Client: The target is acylphosphatase from Butyricicoccus: MLTRWRLVLSGRVQGIGLRFRAKMGAQQYKLTGWVRNLDDGDVELEVQGEDAAVDAYVNCLRTLPGANVTFLHAEEQDVIEETRFRIR

The starting antibody Fv, numbered sequentially along each chain (heavy, HC; light, LC), is: VH: QVQLVQSGAEVKKPGSSVKVSCKASGYDFSTSRIHWVRQAPGQGLEWMGVIILVIEKADYNQRFKGRVTITADESTSTAYMELSSLRSEDTAVYYCARYDYDTPTLLYWGQGTLVTVSS VL: DIVMTQTPLSLSVTPGQPASISCRSSRSVLKNKEDDMLHWYLQKPGQSPQLLIYKASNRAIGVPDRFSGSGSGTDFTLKISRVEAEDVGVYYCSQNLKTRFTFGQGTKLEIK

Predicted complex (target, then binder):
Amino acid sequence: MLTRWRLVLSGRVQGIGLRFRAKMGAQQYKLTGWVRNLDDGDVELEVQGEDAAVDAYVNCLRTLPGANVTFLHAEEQDVIEETRFRIR
Amino acid sequence: QVQLVQSGAEVKKPGSSVKVSCKASGYDFSTSRIHWVRQAPGQGLEWMGVIILVIEKADYNQRFKGRVTITADESTSTAYMELSSLRSEDTAVYYCARYDYDTPTLLYWGQGTLVTVSS
Amino acid sequence: DIVMTQTPLSLSVTPGQPASISCRSSRSVLKNKEDDMLHWYLQKPGQSPQLLIYKASNRAIGVPDRFSGSGSGTDFTLKISRVEAEDVGVYYCSQNLKTRFTFGQGTKLEIK
């Protein structure tokens, strides 16, 4: 079942290669979406794909070595036609 | 061998609160979605809400918004449902159930917990 | 919320005879133009609900082939080709187009 989420990640999440790891992980799990740094030090992303793969991917992000990730905001989104995962 | 074992029956007074536990085993709890469904005597099934562990988010049926709180403790693999300001119509069996990605629906159910609200 | 309406609410069947239960949703439960997110459960006396049919027509593991589901969009049917004594209980349809679930009122099946 396809699902889409918008997430805002807080903690030690910038300056640690998180956006690159998020893109590589999304490609590995066959997910689409985007990731960007926010001015306040948080990271924002949207991720879309099969719900089991999305959940596994998010679990990997929150457990990344060198990061201290806390989810501040999560909002389910409508699925869209999308073929890539991009860094913004 | 996914199993959900719930806490025992409770008798409560109107206006009080109840907290029902649901201990999970046989799978990785961290990616669980645990739903709560209740059933008043002689009545149908009523969805109360869910907790999605990976994003640490609960979502609720609007009928219960403000009275129900769903939480989880990953260290004990246990989900909780707390219902406050109890009324006699809250007398019901309360079930926890785990979402299964392959069916995609509620495949695994706890045994149910009877909560009786009487004065 | 998506309202699920079952008919009939009660059904009394001679063993060996067929049974049919209808479920209608207040709007389409078709997800991504692919899967109807409509499921059927049986709750036997004194037991927790158990999954019978998922995504309108797929039998859950261990469910006898005398159970079948059909329909699409808003109108769905559960059929039992030959009712047996073990089939007694309450049948519920349910949808989860998104994260939230709603259930039909239930259909009580009895043997006469």
């Amino acid at each position: 079942m396809l699902t889409r989420w918008r997430l805002v990640l807080s903690g030690r999440v910038q300056g640690i290669g998180l956006r690159f790891r998020a893109k590589m992980g999304a490609q590995q799990y066959k997910l689409t979406g985007w990731v960007r740094n926010l001015d306040d030090g948080d990271v924002e992303l949207e991720v879309q794909g099969e719900d089991a793969a999305v959940d596994a991917y998010v679990n990997c992000l929150r457990t990344l070595p060198g990061a201290n990730v806390t989810f501040l905001h999560a909002e389910e989104q409508d699925v869209i036609e999308e073929t890539r995962f991009r860094i913004r | 061998q996914v199993q959900l074992v719930q806490s025992g029956a409770e008798v409560k007074k109107p206006g009080s609160s109840v907290k029902v536990s649901c201990k999970a085993s046989g799978y990785d709890f961290s990616t669980s979605r645990i739903h709560w469904v209740r059933q008043a005597p002689g009545q149908g099934l009523e969805w109360m809400g869910v907790i999605i562990l990976v994003i640490e988010k609960a979502d609720y049926n609007q009928r219960f918004k403000g009275r129900v709180t769903i939480t989880a403790d990953e260290s004990t693999s246990t989900a909780y449902m707390e219902l406050s300001s109890l009324r006699s119509e809250d007398t019901a069996v309360y079930y926890c159930a785990r979402y299964d990605y392959d069916t995609p629906t509620l495949l695994y159910w706890g045994q149910g917990t009877l909560v009786t609200v009487s004065s | 919320d998506i309202v699920m309406t079952q008919t009939p609410l009660s059904l009394s069947v001679t063993p060996g005879q067929p049974a049919s239960i209808s479920c209608r949703s207040s709007r389409s439960v078709l997800k991504n133009k692919e899967d109807d997110m409509l499921h059927w459960y049986l709750q036997k006396p004194g037991q927790s609900p158990q999954l019978l049919i998922y995504k309108a027509s797929n039998r859950a593991i261990g469910v006898p082939d005398r159970f079948s589901g059909s329909g699409s969009g808003t109108d769905f049917t559960l059929k039992i080709s030959r009712v047996e004594a073990e089939d007694v209980g309450v049948y519920y349809c349910s949808q989860n187009l998104k994260t939230r679930f709603t259930f039909g009122q239930g259909t009580k099946l009895e043997i006469k």

Consultant: Every structure and binding outcome here is predicted, not measured.

Client: HC Ser30 grazes target Asn59 and Arg62, and HC Thr31 rests on that asparagine. Does binding survive HC S30T with T31D intact?

Consultant: No, predicted binding weakens sharply, leaving no reliable pose. Either mutation could be responsible.

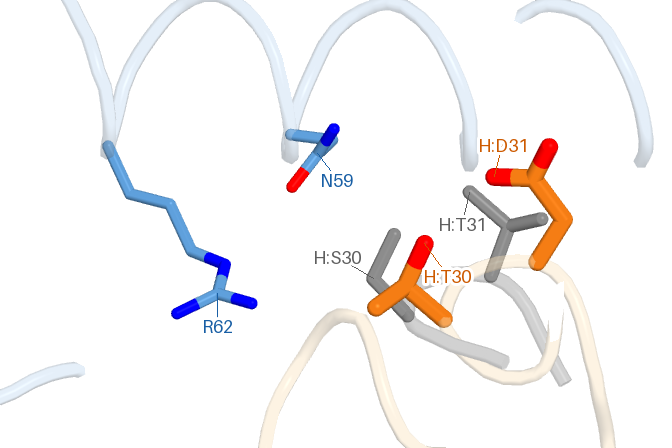
HC S30T and T31D by target Asn59 and Arg62, with old side chains gray, new ones orange and target residues blue. Throughout, dashed lines are the polar contacts of just the one model drawn; the text follows the consensus of the predictions, so the two can differ.

Client: HC Tyr101 lies against target Asp51, Ala52 and Asp55, hydrogen-bonding to the last; LC Met37 touches target Met1. Is HC Y101L with LC M37F deleterious?

Consultant: Yes, severely so in the prediction, with no dependable complex. Leucine lacks tyrosine's ring and hydroxyl, though the LC mutation may also matter.

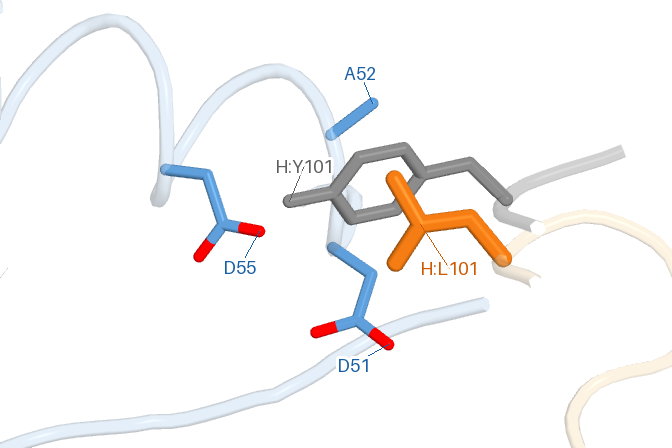
HC Y101L by target Asp51, Ala52 and Asp55.

Client: What verdict would you give HC T31K with Y101F, at those same contacts with target Asn59 and Asp55?

Consultant: Very unfavourable; computed binding plunges and the pose is uncertain. Keeping the ring without its hydroxyl may be insufficient, but the lysine confounds that reading.

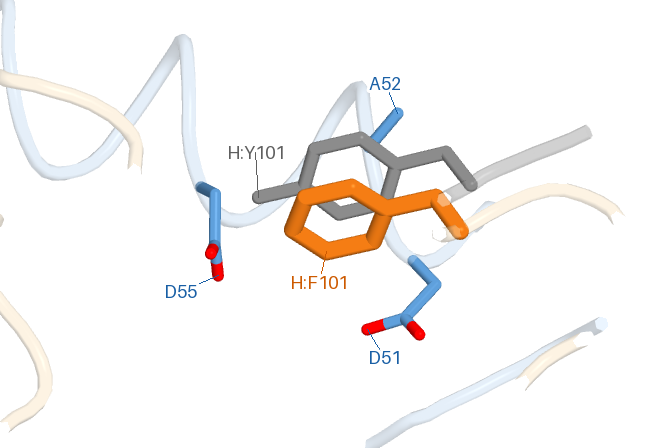
HC Y101F by target Asp51, Ala52 and Asp55.

Client: HC Val54 contacts target Asp55, Val58 and Asn59; LC Ala60 has no lasting contact. Is binding gained or reduced with HC V54A plus LC A60F?

Consultant: Gained, as modelled, so this mutant becomes the reference. HC Ala54 still touches target Asp55, and its backbone hydrogen-bonds to target Arg62. HC Glu56, Lys57 and Tyr99 gain packing against target Arg62, Trp5 and Asp51, respectively. A smaller side chain may let the loop settle against the target's helix, although the LC mutation could contribute.

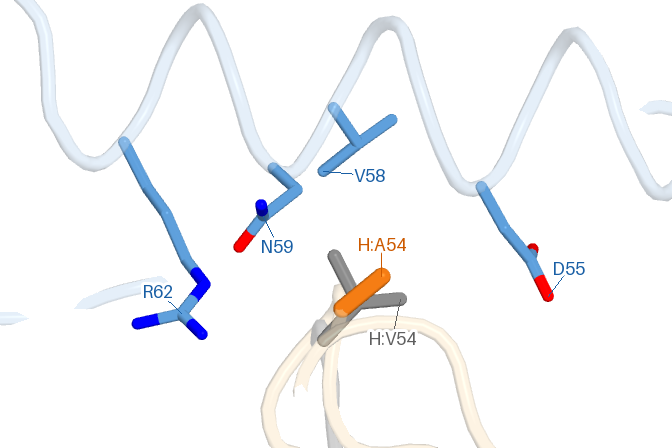
HC V54A by target Asp55, Val58, Asn59 and Arg62.

Client: Does binding survive intact if HC A54N replaces that alanine and LC M37H replaces the methionine touching target Met1?

Consultant: No, it is predicted to weaken greatly. HC Asn54 hydrogen-bonds to the target Asp55 backbone and keeps the bond to target Arg62, while LC His37 still meets target Met1. These contacts don't explain the drop.

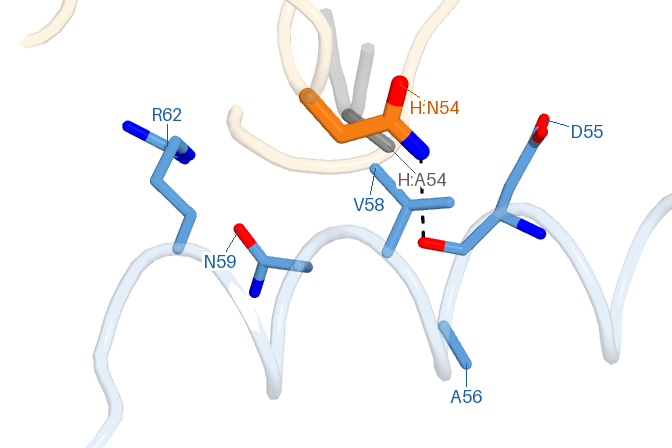
HC A54N by target Asp55, Asn59 and Arg62.

Client: LC Lys98 touches target Glu76 and pairs with target Asp78. Is LC K98I deleterious alongside HC Y101R, which replaces the tyrosine facing the helix?

Consultant: Yes, highly deleterious in the model, with no credible pose. Isoleucine cannot keep the salt bridge, and arginine may fit poorly despite the nearby acids.

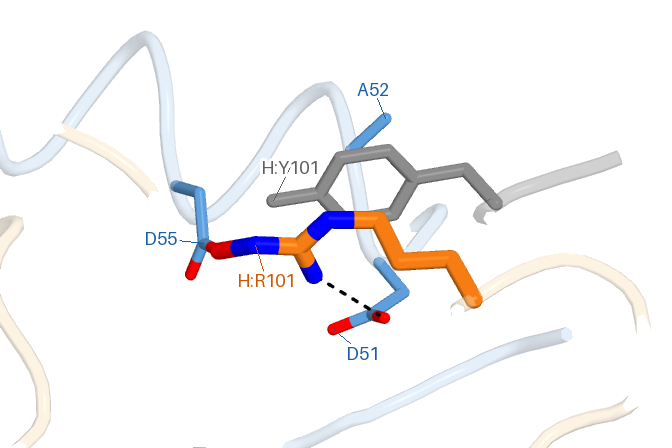
HC Y101R by target Asp51, Ala52 and Asp55.

Client: HC Arg33 forms a salt bridge with target Asp55; LC Leu97 brushes target Met1. What is your verdict on HC R33T with LC L97S?

Consultant: Unfavourable; expected binding falls steeply, and no clear pose emerges. Losing the charge pair is a plausible cause, though not isolated.

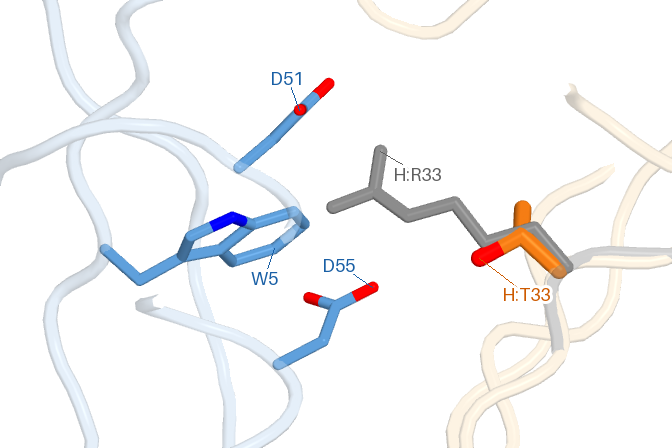
HC R33T, overlaid on the earlier pose, by target Trp5, Asp51 and Asp55.

Client: HC Ser30 skims target Asn59 and Arg62, while HC Tyr99 rests on target Asp51 and hydrogen-bonds to it. Is binding gained or reduced with HC S30D plus Y99W?

Consultant: Reduced, by prediction. HC Asp30 hydrogen-bonds to target Asn59, but HC Trp99 hardly meets target Asp51, and HC Ile55 and Lys57 lose their packing against target Trp5. The bulkier ring may shift the fit.

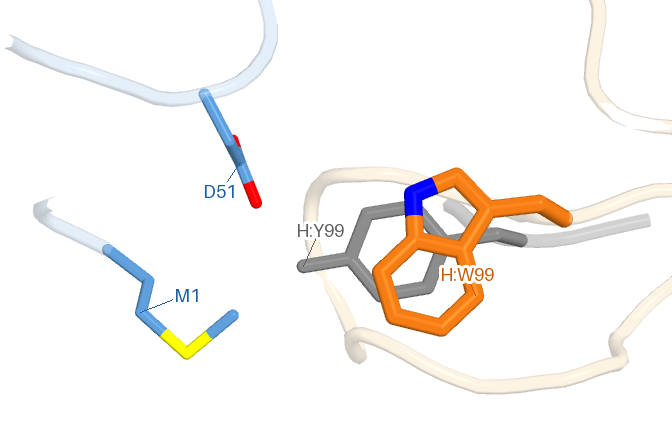
HC Y99W by target Met1 and Asp51.

Client: HC Leu53 scarcely reaches target Arg62, and LC Lys33 has no stable contact. Does binding survive HC L53F plus LC K33G intact?

Consultant: Yes, and it is predicted to improve, so both enter the reference. HC Phe53 and LC Gly33 stay as peripheral as their predecessors, so the contacts offer no explanation.

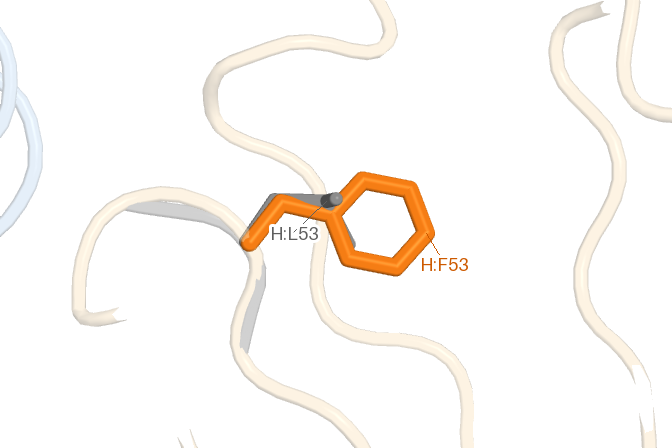
HC L53F, with no target residue near enough to draw.

Client: HC Tyr99 and Tyr101 hydrogen-bond to target Asp51 and Asp55, respectively. Is HC Y99W with Y101G deleterious?

Consultant: Yes, modelled binding collapses, with no trustworthy pose. Both hydroxyls are gone and glycine offers no side chain, which probably loosens the hold on the helix.

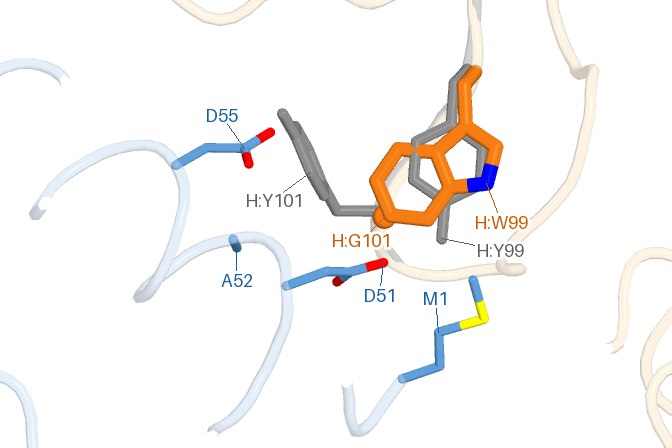
HC Y101G and Y99W, overlaid on the earlier pose, by target Met1, Asp51, Ala52 and Asp55.

Client: HC Phe53 grazes target Arg62; HC Ala54 bonds to it through the backbone and touches target Asp55. What verdict would you give the reversions HC F53L and A54V?

Consultant: Unfavourable; computed binding goes far down. HC Leu53 stays marginal, HC Val54 again contacts target Val58 and Asn59, and HC Glu56 loses its packing against target Arg62. The branched valine may crowd the helix.

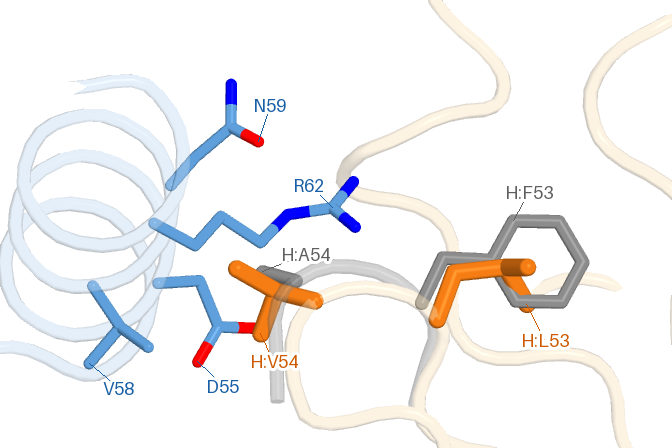
HC A54V and F53L by target Asp55, Val58, Asn59 and Arg62.

Client: HC Tyr101 covers target Asp51, Ala52 and Asp55, and LC Leu97 just reaches target Met1. Is binding gained or reduced with HC Y101L plus LC L97F?

Consultant: Greatly reduced in the prediction, and the pose is unresolved. HC Leu101 has now fared badly with two different partners, which casts suspicion on the loss of tyrosine.

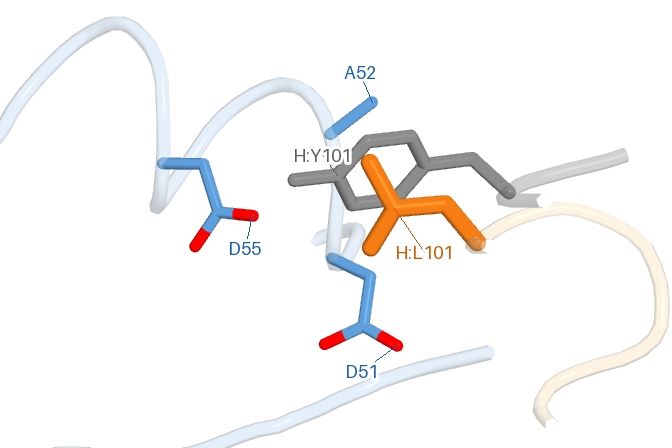
HC Y101L by target Asp51, Ala52 and Asp55.

Client: HC Ala54 sits against target Asp55, and HC Tyr99 bonds to target Asp51. Does binding survive HC A54D with Y99F intact?

Consultant: No, it is expected to weaken drastically, without a convincing pose. The new aspartate may repel target Asp55, and phenylalanine lacks the bonding hydroxyl; their effects can't be separated.

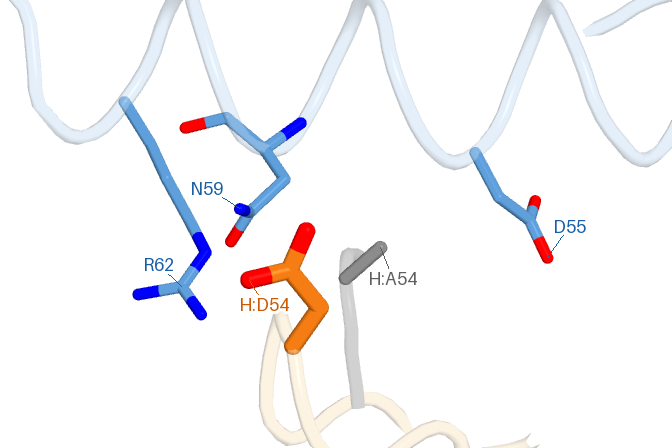
HC A54D, overlaid on the earlier pose, by target Asp55, Asn59 and Arg62.

Client: HC Ala54 and Tyr101 both lean on target Asp55. Is HC A54V with Y101S deleterious?

Consultant: Yes, strongly so as modelled. HC Val54 contacts target Val58 and Asn59 instead, and HC Ser101 only brushes target Asp51 and Ala52. HC Ile55 and Glu56 lose packing against target Val58 and Arg62. Valine seems too bulky for its place, and serine too short.

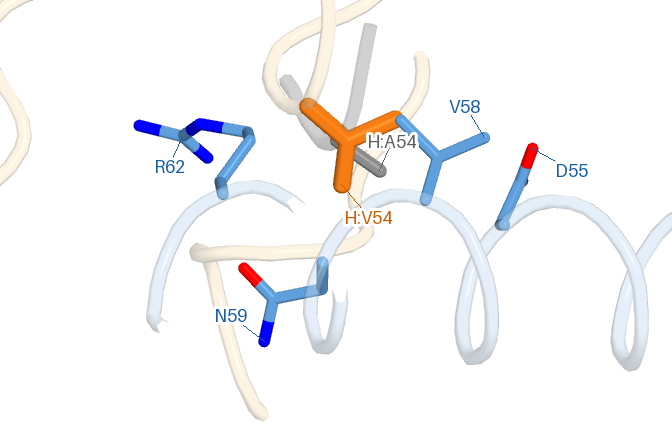
HC A54V by target Asp55, Val58, Asn59 and Arg62.

Client: HC Tyr99 both touches and bonds to target Asp51, and LC Lys31 hydrogen-bonds to the target Leu2 backbone. What is your verdict on HC Y99H with LC K31I?

Consultant: Unfavourable; predicted binding goes down. HC His99 keeps the hydrogen bond but loses the packing, while LC Ile31 trades its bond for packing against target Leu2. Either loss could account for the decline.

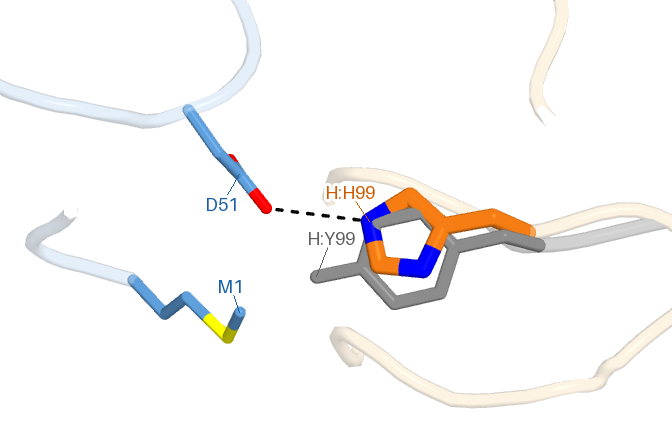
HC Y99H by target Met1 and Asp51.

Client: HC Ile55 nestles against target Trp5 and Val58, while HC Phe53 skims target Arg62. Is binding gained or reduced with HC F53L plus I55L?

Consultant: Gained, as computed, making this mutant the reference. Both leucines keep the same neighbours, and HC Glu56 now also touches target Leu72. HC Leu55 may suit the hydrophobic patch better, though it isn't tested alone. This also suggests that valine drove the earlier loss with HC F53L and A54V.

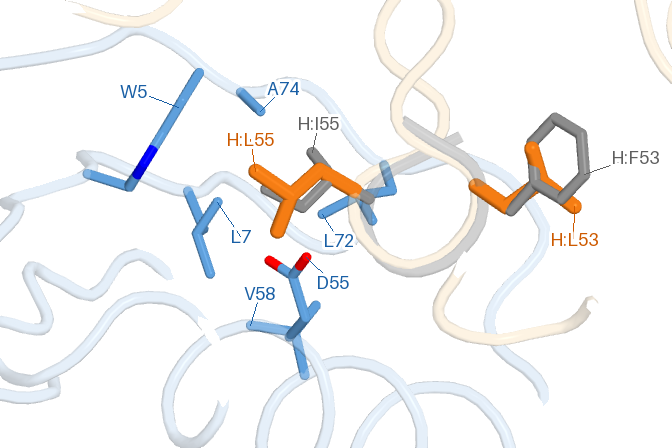
HC I55L and F53L by target Trp5, Val58, Leu72 and Ala74.

Client: HC Glu56 forms a salt bridge with target Arg62 and touches target Leu72; HC Tyr101 still bonds to target Asp55. Does binding survive HC E56W with Y101R intact?

Consultant: No, predicted binding weakens sharply. HC Trp56 spreads over target Arg62, Val69, Phe71 and Leu72, but the salt bridges from HC Glu56 and Glu74 to that arginine vanish. HC Arg101 contacts only target Ala52. The added packing apparently cannot repay these losses.

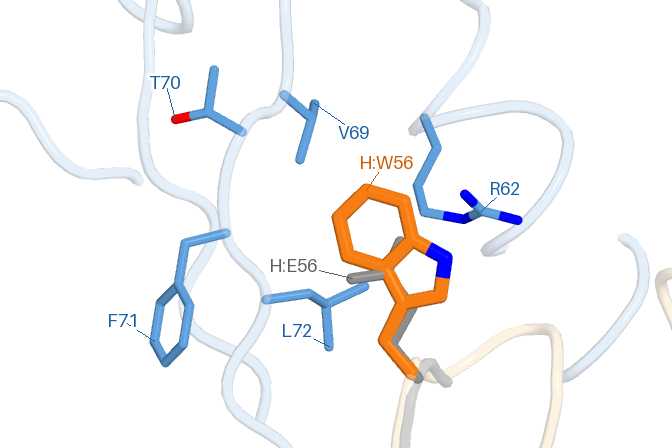
HC E56W by target Arg62, Val69, Phe71 and Leu72.

Client: Which design is best overall?

Consultant: The one carrying HC V54A and I55L with LC K33G and A60F. It has a confidently modelled interface and is predicted to bind far better than the start: VH: QVQLVQSGAEVKKPGSSVKVSCKASGYDFSTSRIHWVRQAPGQGLEWMGVIILALEKADYNQRFKGRVTITADESTSTAYMELSSLRSEDTAVYYCARYDYDTPTLLYWGQGTLVTVSS VL: DIVMTQTPLSLSVTPGQPASISCRSSRSVLKNGEDDMLHWYLQKPGQSPQLLIYKASNRFIGVPDRFSGSGSGTDFTLKISRVEAEDVGVYYCSQNLKTRFTFGQGTKLEIK

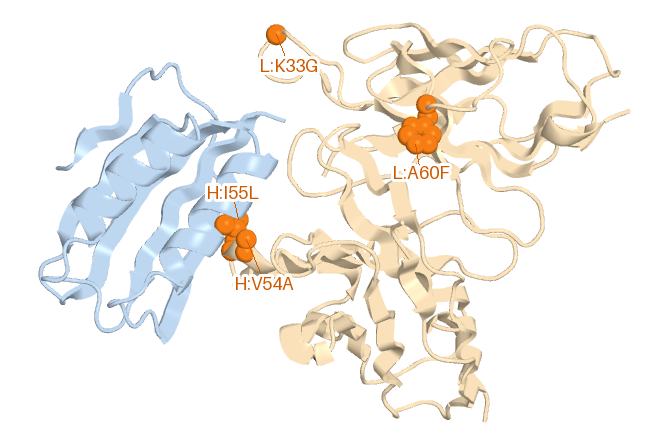
The final complex, with the target pale blue, the binder pale orange and side chains that differ from the start as orange spheres.

Client: What does this target want from a binder?

Consultant: The predictions favour tyrosines at HC 99 and 101, packing and hydrogen-bonding against target Asp51 and Asp55, with HC Arg33 supplying a positive charge for the latter. They favour a small alanine at HC 54, leucine at HC 55 against target Trp5 and Val58, and glutamates at HC 56 and 74 for target Arg62. LC Lys98 and Thr99 provide charged and polar partners for target Asp78 and Glu76.

They argue against larger or acidic side chains at HC 54, replacing either tyrosine, and giving up salt bridges. Because every mutant carries two mutations, each single-position preference remains an inference.